# Fitting a minibinder to a flavin reductase domain

How does a small helical protein grip a surface that is oily in the middle and charged around the rim? This site, on a flavin reductase domain-containing protein from Methylocystaceae, combines phenylalanine, valine and methionine side chains with several arginines and exposed backbone. A binder has to cover the nonpolar parts while compensating any polar groups it pulls away from water.

Target sequence: MSEAGEDPIDPRAFRRAAGCFATGVSIVAAKDELGRRVGVTANSFVSVSLDPPLISVALARSLSSMPAFERASHFGISVLGEEQADCAMRFASRGADKWAGTPSAAGVCGAPLIRDAIATFECARYAMHDGGDHHILIGRVLKLTSAPSRRPLLFHAGAFATLSAPSQAPAALVGA

Starting binder, 77 residues: MSFEKYYEMYDSEISEQMFDNFLDNLEEFKKERKKASGKDRKEIDRQRKEHIKEQKRLFKYALEDPENAELFEKIIQ

This is the structural model for those sequences.
């Protein structure tokens, strides 16, 4: 509990509770007004609608890249695989040289995408809503890819995680 | 103590949560060490050392900035 404020919810307690909700990990990326790539690691990706096909992500207003996201007509979301934790940490570090050494490609609309991501969404900006200290960015999906047999990078309780082994078939099929 | 300055090296709620977890663990090692003796203290010290090593590995890109590295070393003192 902060001693200085009227807020009854301590930010660390909030983040700890939010961390109980296991998520995937994604890179949200766009181009700024000079065509330079910007990107950030986020675990707030959610699908929103099938018709029209919409997704959302919450991005902190304090991001140095926020002006680029506020202006961009298009952005990309790259869902990371279990072997891409280094990429996740690179894009989660302020001041890091995020793009040098990160294999990436431009999508059909120019949105930056992470190479070898297990899923990608190329989006036109649909809406941006107030989310307090975040913007809730809604994208209309123009093109997507997926590799559903690949294992995702997970985030839970302040740490990366991976899926356990797949469930075994019923006992009649198990050789043990 | 306020750690708000140290959160400025992170650019994501993910890295902020990882830092929260790191601070919680350091405090727990301190509490456990205070209650322990002899061989148990040595094991706690080993676990703390490994935890710090893992944190440095996870945040290696942020720690490339010398100012961030200096701040991190103050935390683990």
């Amino acid at each position: 509990m902060s001693e200085a404020g009227e807020d009854p919810i301590d930010p660390r307690a909030f983040r700890r509770a939010a961390g109980c909700f296991a998520t995937g990990v994604s890179i949200v990326a766009a181009k700024d007004e000079l065509g330079r790539r910007v990107g950030v690691t986020a675990n707030s990706f959610v699908s929103v609608s099938l018709d029209p096909p919409l997704i959302s992500v919450a991005l902190a207003r304090s991001l140095s890249s926020m002006p680029a996201f506020e202006r961009a007509s298009h952005f990309g979301i790259s869902v990371l695989g279990e072997e891409q934790a280094d990429c996740a940490m690179r894009f989660a570090s302020r001041g890091a040289d995020k793009w040098a050494g990160t294999p990436s490609a431009a999508g059909v609309c120019g949105a930056p995408l992470i190479r070898d991501a297990i899923a990608t969404f190329e989006c036109a900006r649909y809406a941006m809503h107030d989310g307090g200290d975040h913007h809730i960015l809604i994208g209309r999906v123009l093109k997507l890819t997926s590799a559903p047999s690949r294992r995702p990078l997970l985030f839970h309780a302040g740490a990366f995680a991976t899926l356990s082994a797949p469930s075994q078939a019923p006992a009649a099929l198990v050789g043990a | 103590m306020s750690f708000e300055k140290y959160y400025e090296m992170y650019d994501s709620e993910i890295s902020e949560q990882m830092f929260d977890n790191f601070l919680d663990n350091l405090e727990e090692f301190k509490k456990e060490r205070k209650k322990a003796s002899g061989k148990d203290r040595k094991e706690i010290d080993r676990q703390r050392k490994e935890h710090i090593k893992e944190q440095k590995r996870l945040f290696k890109y942020a720690l490339e900035d010398p100012e961030n590295a200096e701040l991190f070393e103050k935390i683990i003192q």

All structures and outcomes here were computed, and none was tested in the laboratory. A script chose the binder mutations, and each variant was compared with the working design, the best one up to that point.

## Y10->F/N21->Q

Binder Y10, in the loop after helix 1, only grazed target A92 and R94, while N21 in helix 2 brushed target A157 and G158. Y10->F/N21->Q likely made a much tighter binder, and this variant became the working design.

F10 gained a backbone hydrogen bond to R94 as binder E8 lost one, and binder D11 packed against target L63 and A92. Q21 remained peripheral. The loop may have seated better, though neither mutation can be credited alone.

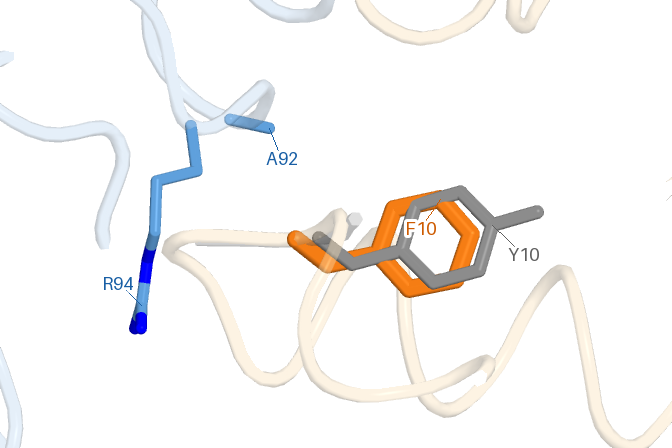
Y10->F near target A92 and R94, with the old side chain gray, the new one orange and target residues blue. Only one of the repeated predictions is pictured each time, with dashes for its possible hydrogen bonds; the text goes by what most predictions agree on, which may be fewer bonds.

## E16->D/K60->N

E16 in helix 2 lightly touched target R15, and K60 in helix 3 formed a salt bridge with target D86. Under E16->D/K60->N, predicted binding was worse.

D16 packed against R15, but N60 hardly reached D86. A neutral amide cannot replace lysine's charge, which plausibly explains the decline.

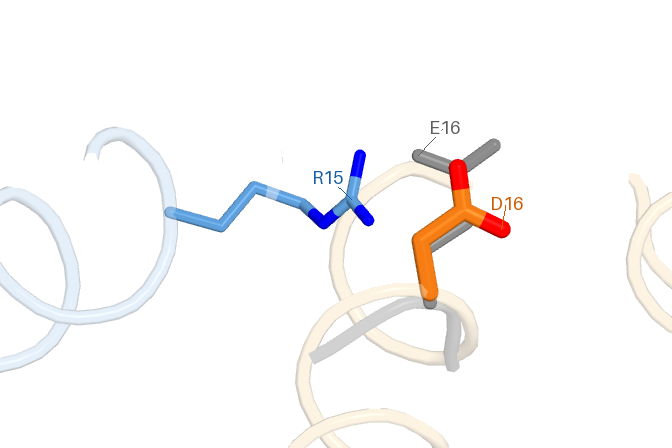
E16->D beside target R15.

## F10->L/D11->G

F10 made its backbone bond to target R94. D11 packed into the site, bonded to target A92 backbone to backbone, and formed salt bridges with target R94 and K98. F10->L/D11->G sharply decreased the modelled affinity.

Both new residues made only glancing contact, and neighboring M9 and S12 lost their hydrogen bonds to the target. Glycine removes the charge and adds flexibility, so the whole loop probably loosened.

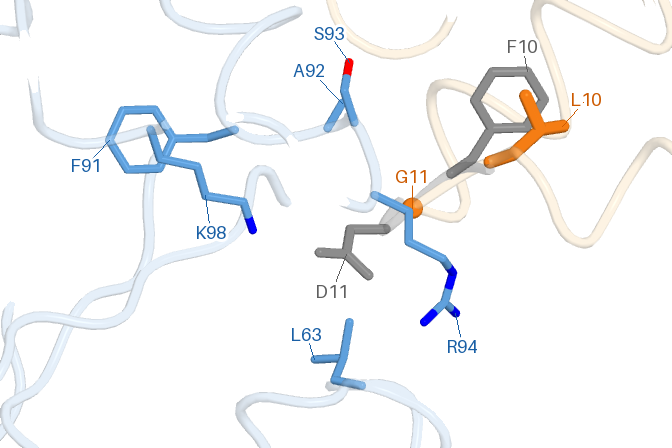
F10->L/D11->G among target L63, A92, R94 and K98.

## S12->M/I14->L

Loop residue S12 hydrogen-bonded to the backbone of target T41, while I14 in helix 2 lay against target V25, N43, F155 and F160. Introducing S12->M/I14->L brought a steep decline in predicted binding.

L14 kept the same partners. M12 spread across target V40, T41, A42 and A92 but lost the hydrogen bond, suggesting that extra bulk was a poor trade for serine's hydroxyl.

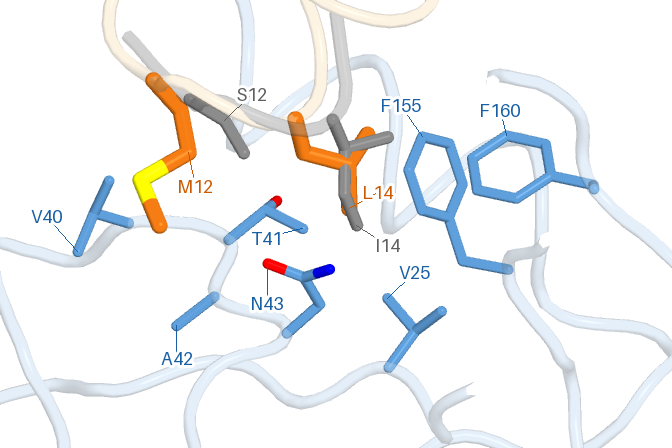
S12->M/I14->L with target V25, T41, N43, F155 and F160.

## E13->P/A62->P

E13, early in helix 2, had no steady partner, and A62 in helix 3 skimmed target S93. With E13->P/A62->P, computed affinity was lowered.

P13 brushed target N43 and H134, and P62 packed on S93. These contacts do not explain the loss, although proline's rigid ring may have strained either helix.

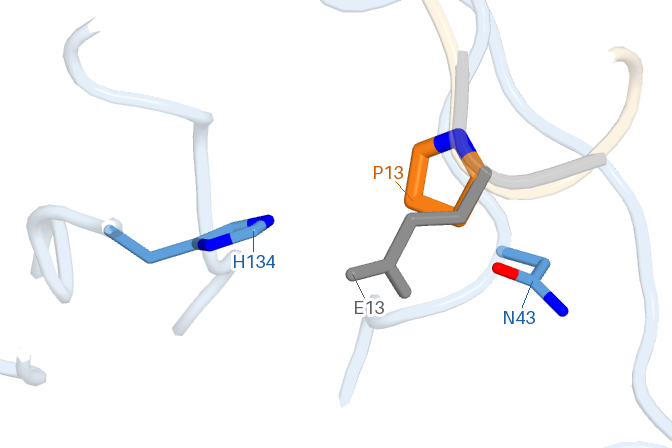
E13->P near target N43 and H134.

## F10->M/Q17->E

F10 supplied a backbone bond to target R94, and Q17 in helix 2 rested on target R15 and F155. F10->M/Q17->E likely made the binder looser.

M10 lost that bond, while E17 kept its neighbors without forming a salt bridge to R15. Either a less settled loop or a charge beside an aromatic ring could have been responsible.

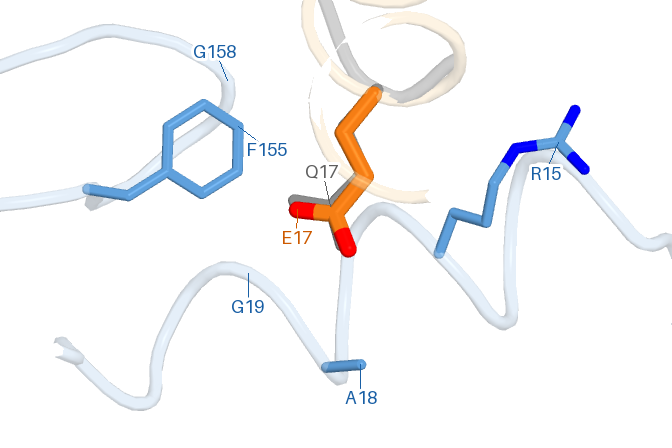
Q17->E near target R15 and F155.

## F10->Q/Q21->I

Here F10, bonded to target R94, changed together with Q21, which just reached target A157 and G158. Under F10->Q/Q21->I, binding was predicted to be worse.

I21 stayed marginal, and Q10 lost the bond. Because that bond involves backbone, phenylalanine may help indirectly by shaping the loop.

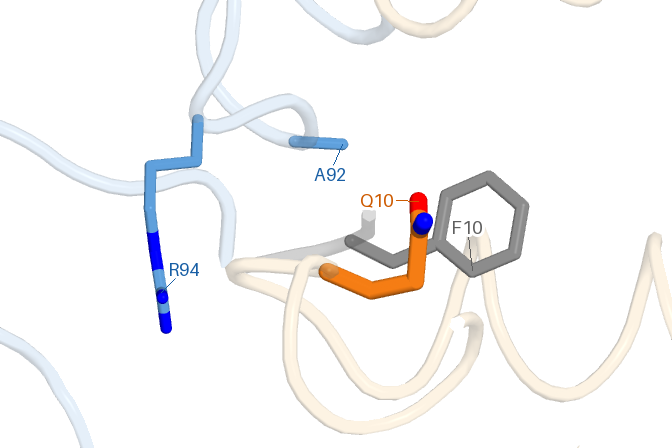
F10->Q beside target A92 and R94.

## Q17->N/L58->F

Q17 lay against target R15 and F155, while L58 in helix 3 made slight contact with target M89. Q17->N/L58->F decreased the expected affinity.

N17 retained its partners and F58 packed on target M89 and F160, while binder D11 lost its packing on target L63. The added contact brought no net benefit, and the cause is unclear.

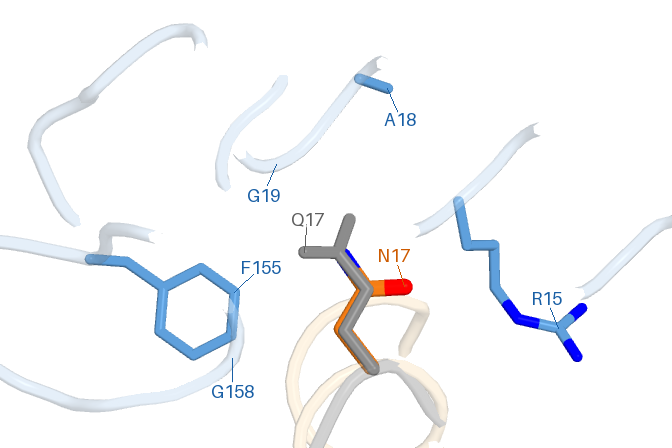
Q17->N with target R15 and F155.

## F10->Y/F59->Y

F10 was bonded to target R94, and F59 in helix 3 packed on target M89. Adding a hydroxyl to each ring with F10->Y/F59->Y gave a large decline in modelled binding.

Y59 still touched M89, but Y10 lost the backbone bond, and binder D11 exchanged packing on target A92 and S93 for hydrogen bonds to target S64. Either hydroxyl may have been awkward to accommodate.

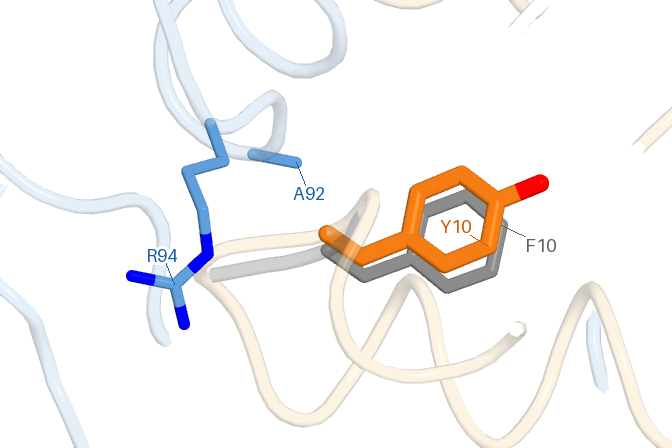
F10->Y next to target A92 and R94.

## D20->G/D24->P

Along helix 2, D20 formed salt bridges with target R12 and R15, and D24 with target R12 and R16. With D20->G/D24->P, predicted affinity was greatly lowered.

The binder no longer had a reliable position on the target, so new contacts could not be assigned. Both charges were gone, and glycine and proline tend to destabilize helices, so the fold may also have suffered.

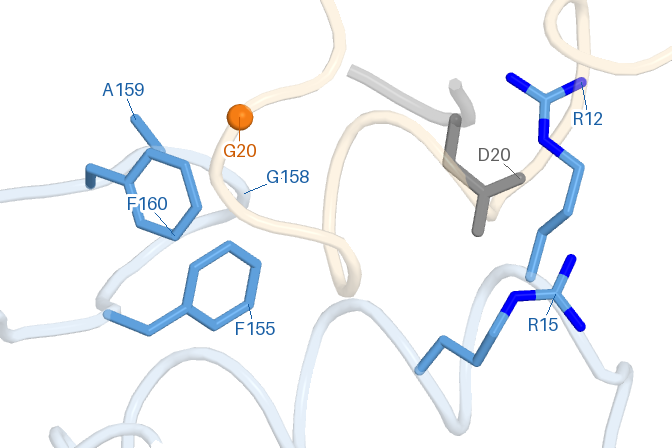
D20->G, overlaid on the earlier design's pose, near target R12, R15 and F155.

## S12->I/E16->A

S12 held the backbone of target T41, and E16 grazed target R15. S12->I/E16->A likely made a far looser binder.

A16 packed on R15. I12 touched target V40, T41 and A92 without the hydrogen bond, and binder F10 lost its bond to target R94. As with methionine, a larger nonpolar side chain at position 12 seemed to unsettle the loop.

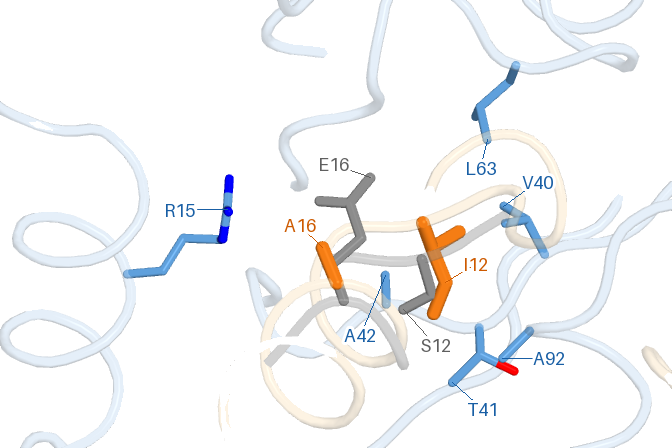
S12->I/E16->A with target R15, V40, T41 and A92.

## E13->F/D24->W

E13 lacked a consistent contact, whereas D24 paired with target R12 and R16. Under E13->F/D24->W, computed binding was much worse.

F13 packed on target H134 and W24 on R16, but the salt bridges from position 24 disappeared. Aromatic contact apparently could not replace charge pairing along this arginine-rich helix.

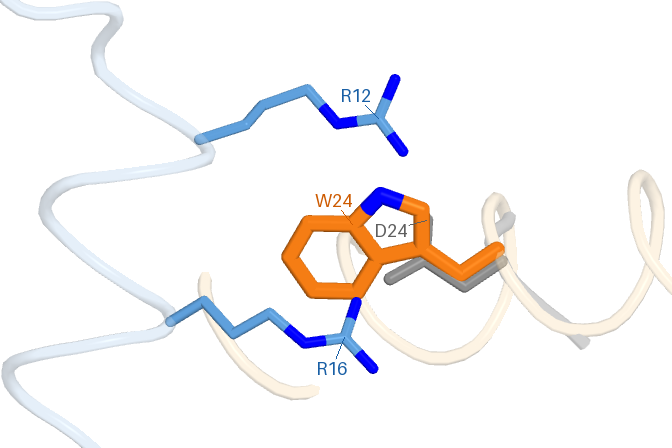
D24->W beside target R12 and R16.

## I14->L/S15->A

I14 packed against target V25, N43, F155 and F160, and its helix 2 neighbor S15 hydrogen-bonded to the backbone of target A92. I14->L/S15->A increased the predicted affinity, and this variant became the working design.

L14 kept those partners, A15 gave up the hydrogen bond, and binder E8 regained its backbone bond to target R94. Leucine and alanine both favor helices, so they may have steadied helix 2. The result also points to M12 as the likelier problem in the earlier variant containing L14.

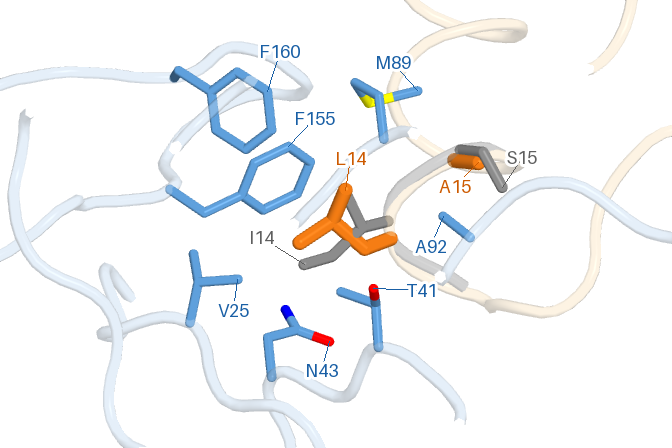
I14->L/S15->A among target V25, M89, A92, F155 and F160.

## D11->Y/E16->Y

D11 formed salt bridges with target R94 and K98, while E16 lay at the edge of target R15. Introducing D11->Y/E16->Y produced a large drop in expected binding.

Y16 packed on R15. Y11 packed broadly and preserved the backbone bond to target A92, but lost the salt bridges. Together with the glycine variant, this suggested that the charge at position 11 mattered.

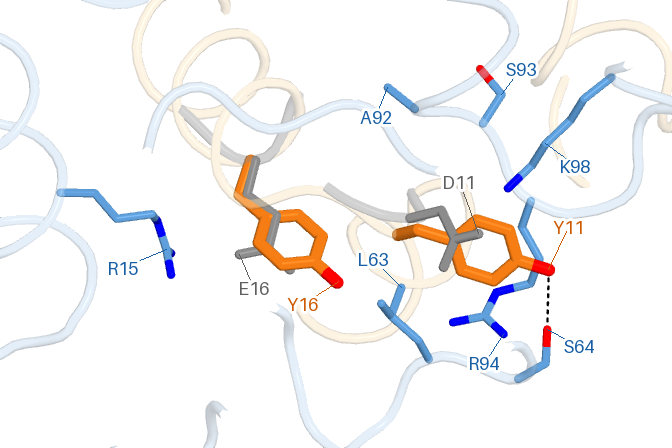
D11->Y/E16->Y with target R15, L63, R94 and K98.

## Q17->N/D20->Q

Q17 contacted target R15 and F155, and D20 paired with target R12 and R15. With Q17->N/D20->Q, modelled affinity was lowered.

N17 kept its contacts, but Q20 scarcely touched the arginines and binder L23 slipped off R12. The missing charge was a plausible cause, although N17 had also appeared in an earlier variant predicted to bind less well.

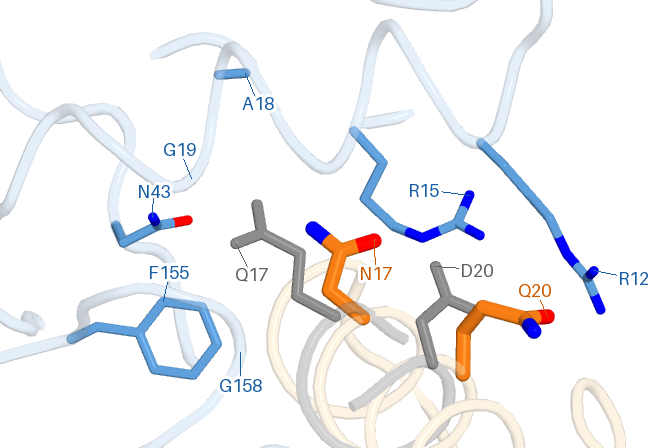
Q17->N/D20->Q near target R12, R15 and F155.

## E16->I/Q17->T

E16 brushed target R15, and Q17 packed on target R15 and F155. E16->I/Q17->T likely made the binder neither tighter nor looser, so the working design was kept.

I16 packed on R15, and T17 retained glutamine's partners. Neither the original charge nor the long amide seemed essential, though opposing effects could have cancelled.

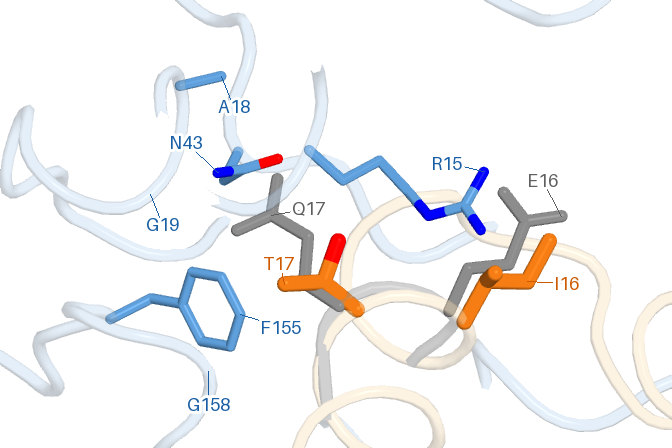
E16->I/Q17->T beside target R15 and F155.

## The resulting design

The best design carried Y10->F/I14->L/S15->A/N21->Q. It had a confidently modelled interface and was predicted to bind far better than the starting binder.

Final sequence: MSFEKYYEMFDSELAEQMFDQFLDNLEEFKKERKKASGKDRKEIDRQRKEHIKEQKRLFKYALEDPENAELFEKIIQ

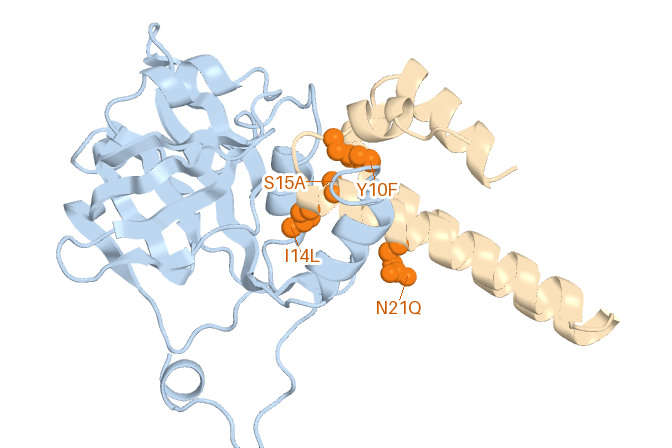
The whole final complex, with the target pale blue, the binder pale orange and side chains that differ from the start as orange spheres.

## What this target wants

The predictions favor a closely fitted binder loop: phenylalanine at 10, aspartate at 11 to pair with target R94 and K98, and a small serine at 12 to bond with the backbone of target T41.

In helix 2, they favor leucine at 14, alongside alanine at 15, with L14 and the unvaried M18 covering target F155 and F160. Aspartates at 20 and 24 complement target R12, R15 and R16, while positions 16 and 17 appear more forgiving. In helix 3, the favored design keeps F59 against target M89, K60 paired with target D86, and the unvaried Y61 bonded to target D86 and R90.

Because mutations came in pairs, these individual preferences remain inferences. The predictions argue against removing salt-bridging charges, enlarging position 12, putting proline in the helices, or trading a well-placed polar interaction for extra bulk.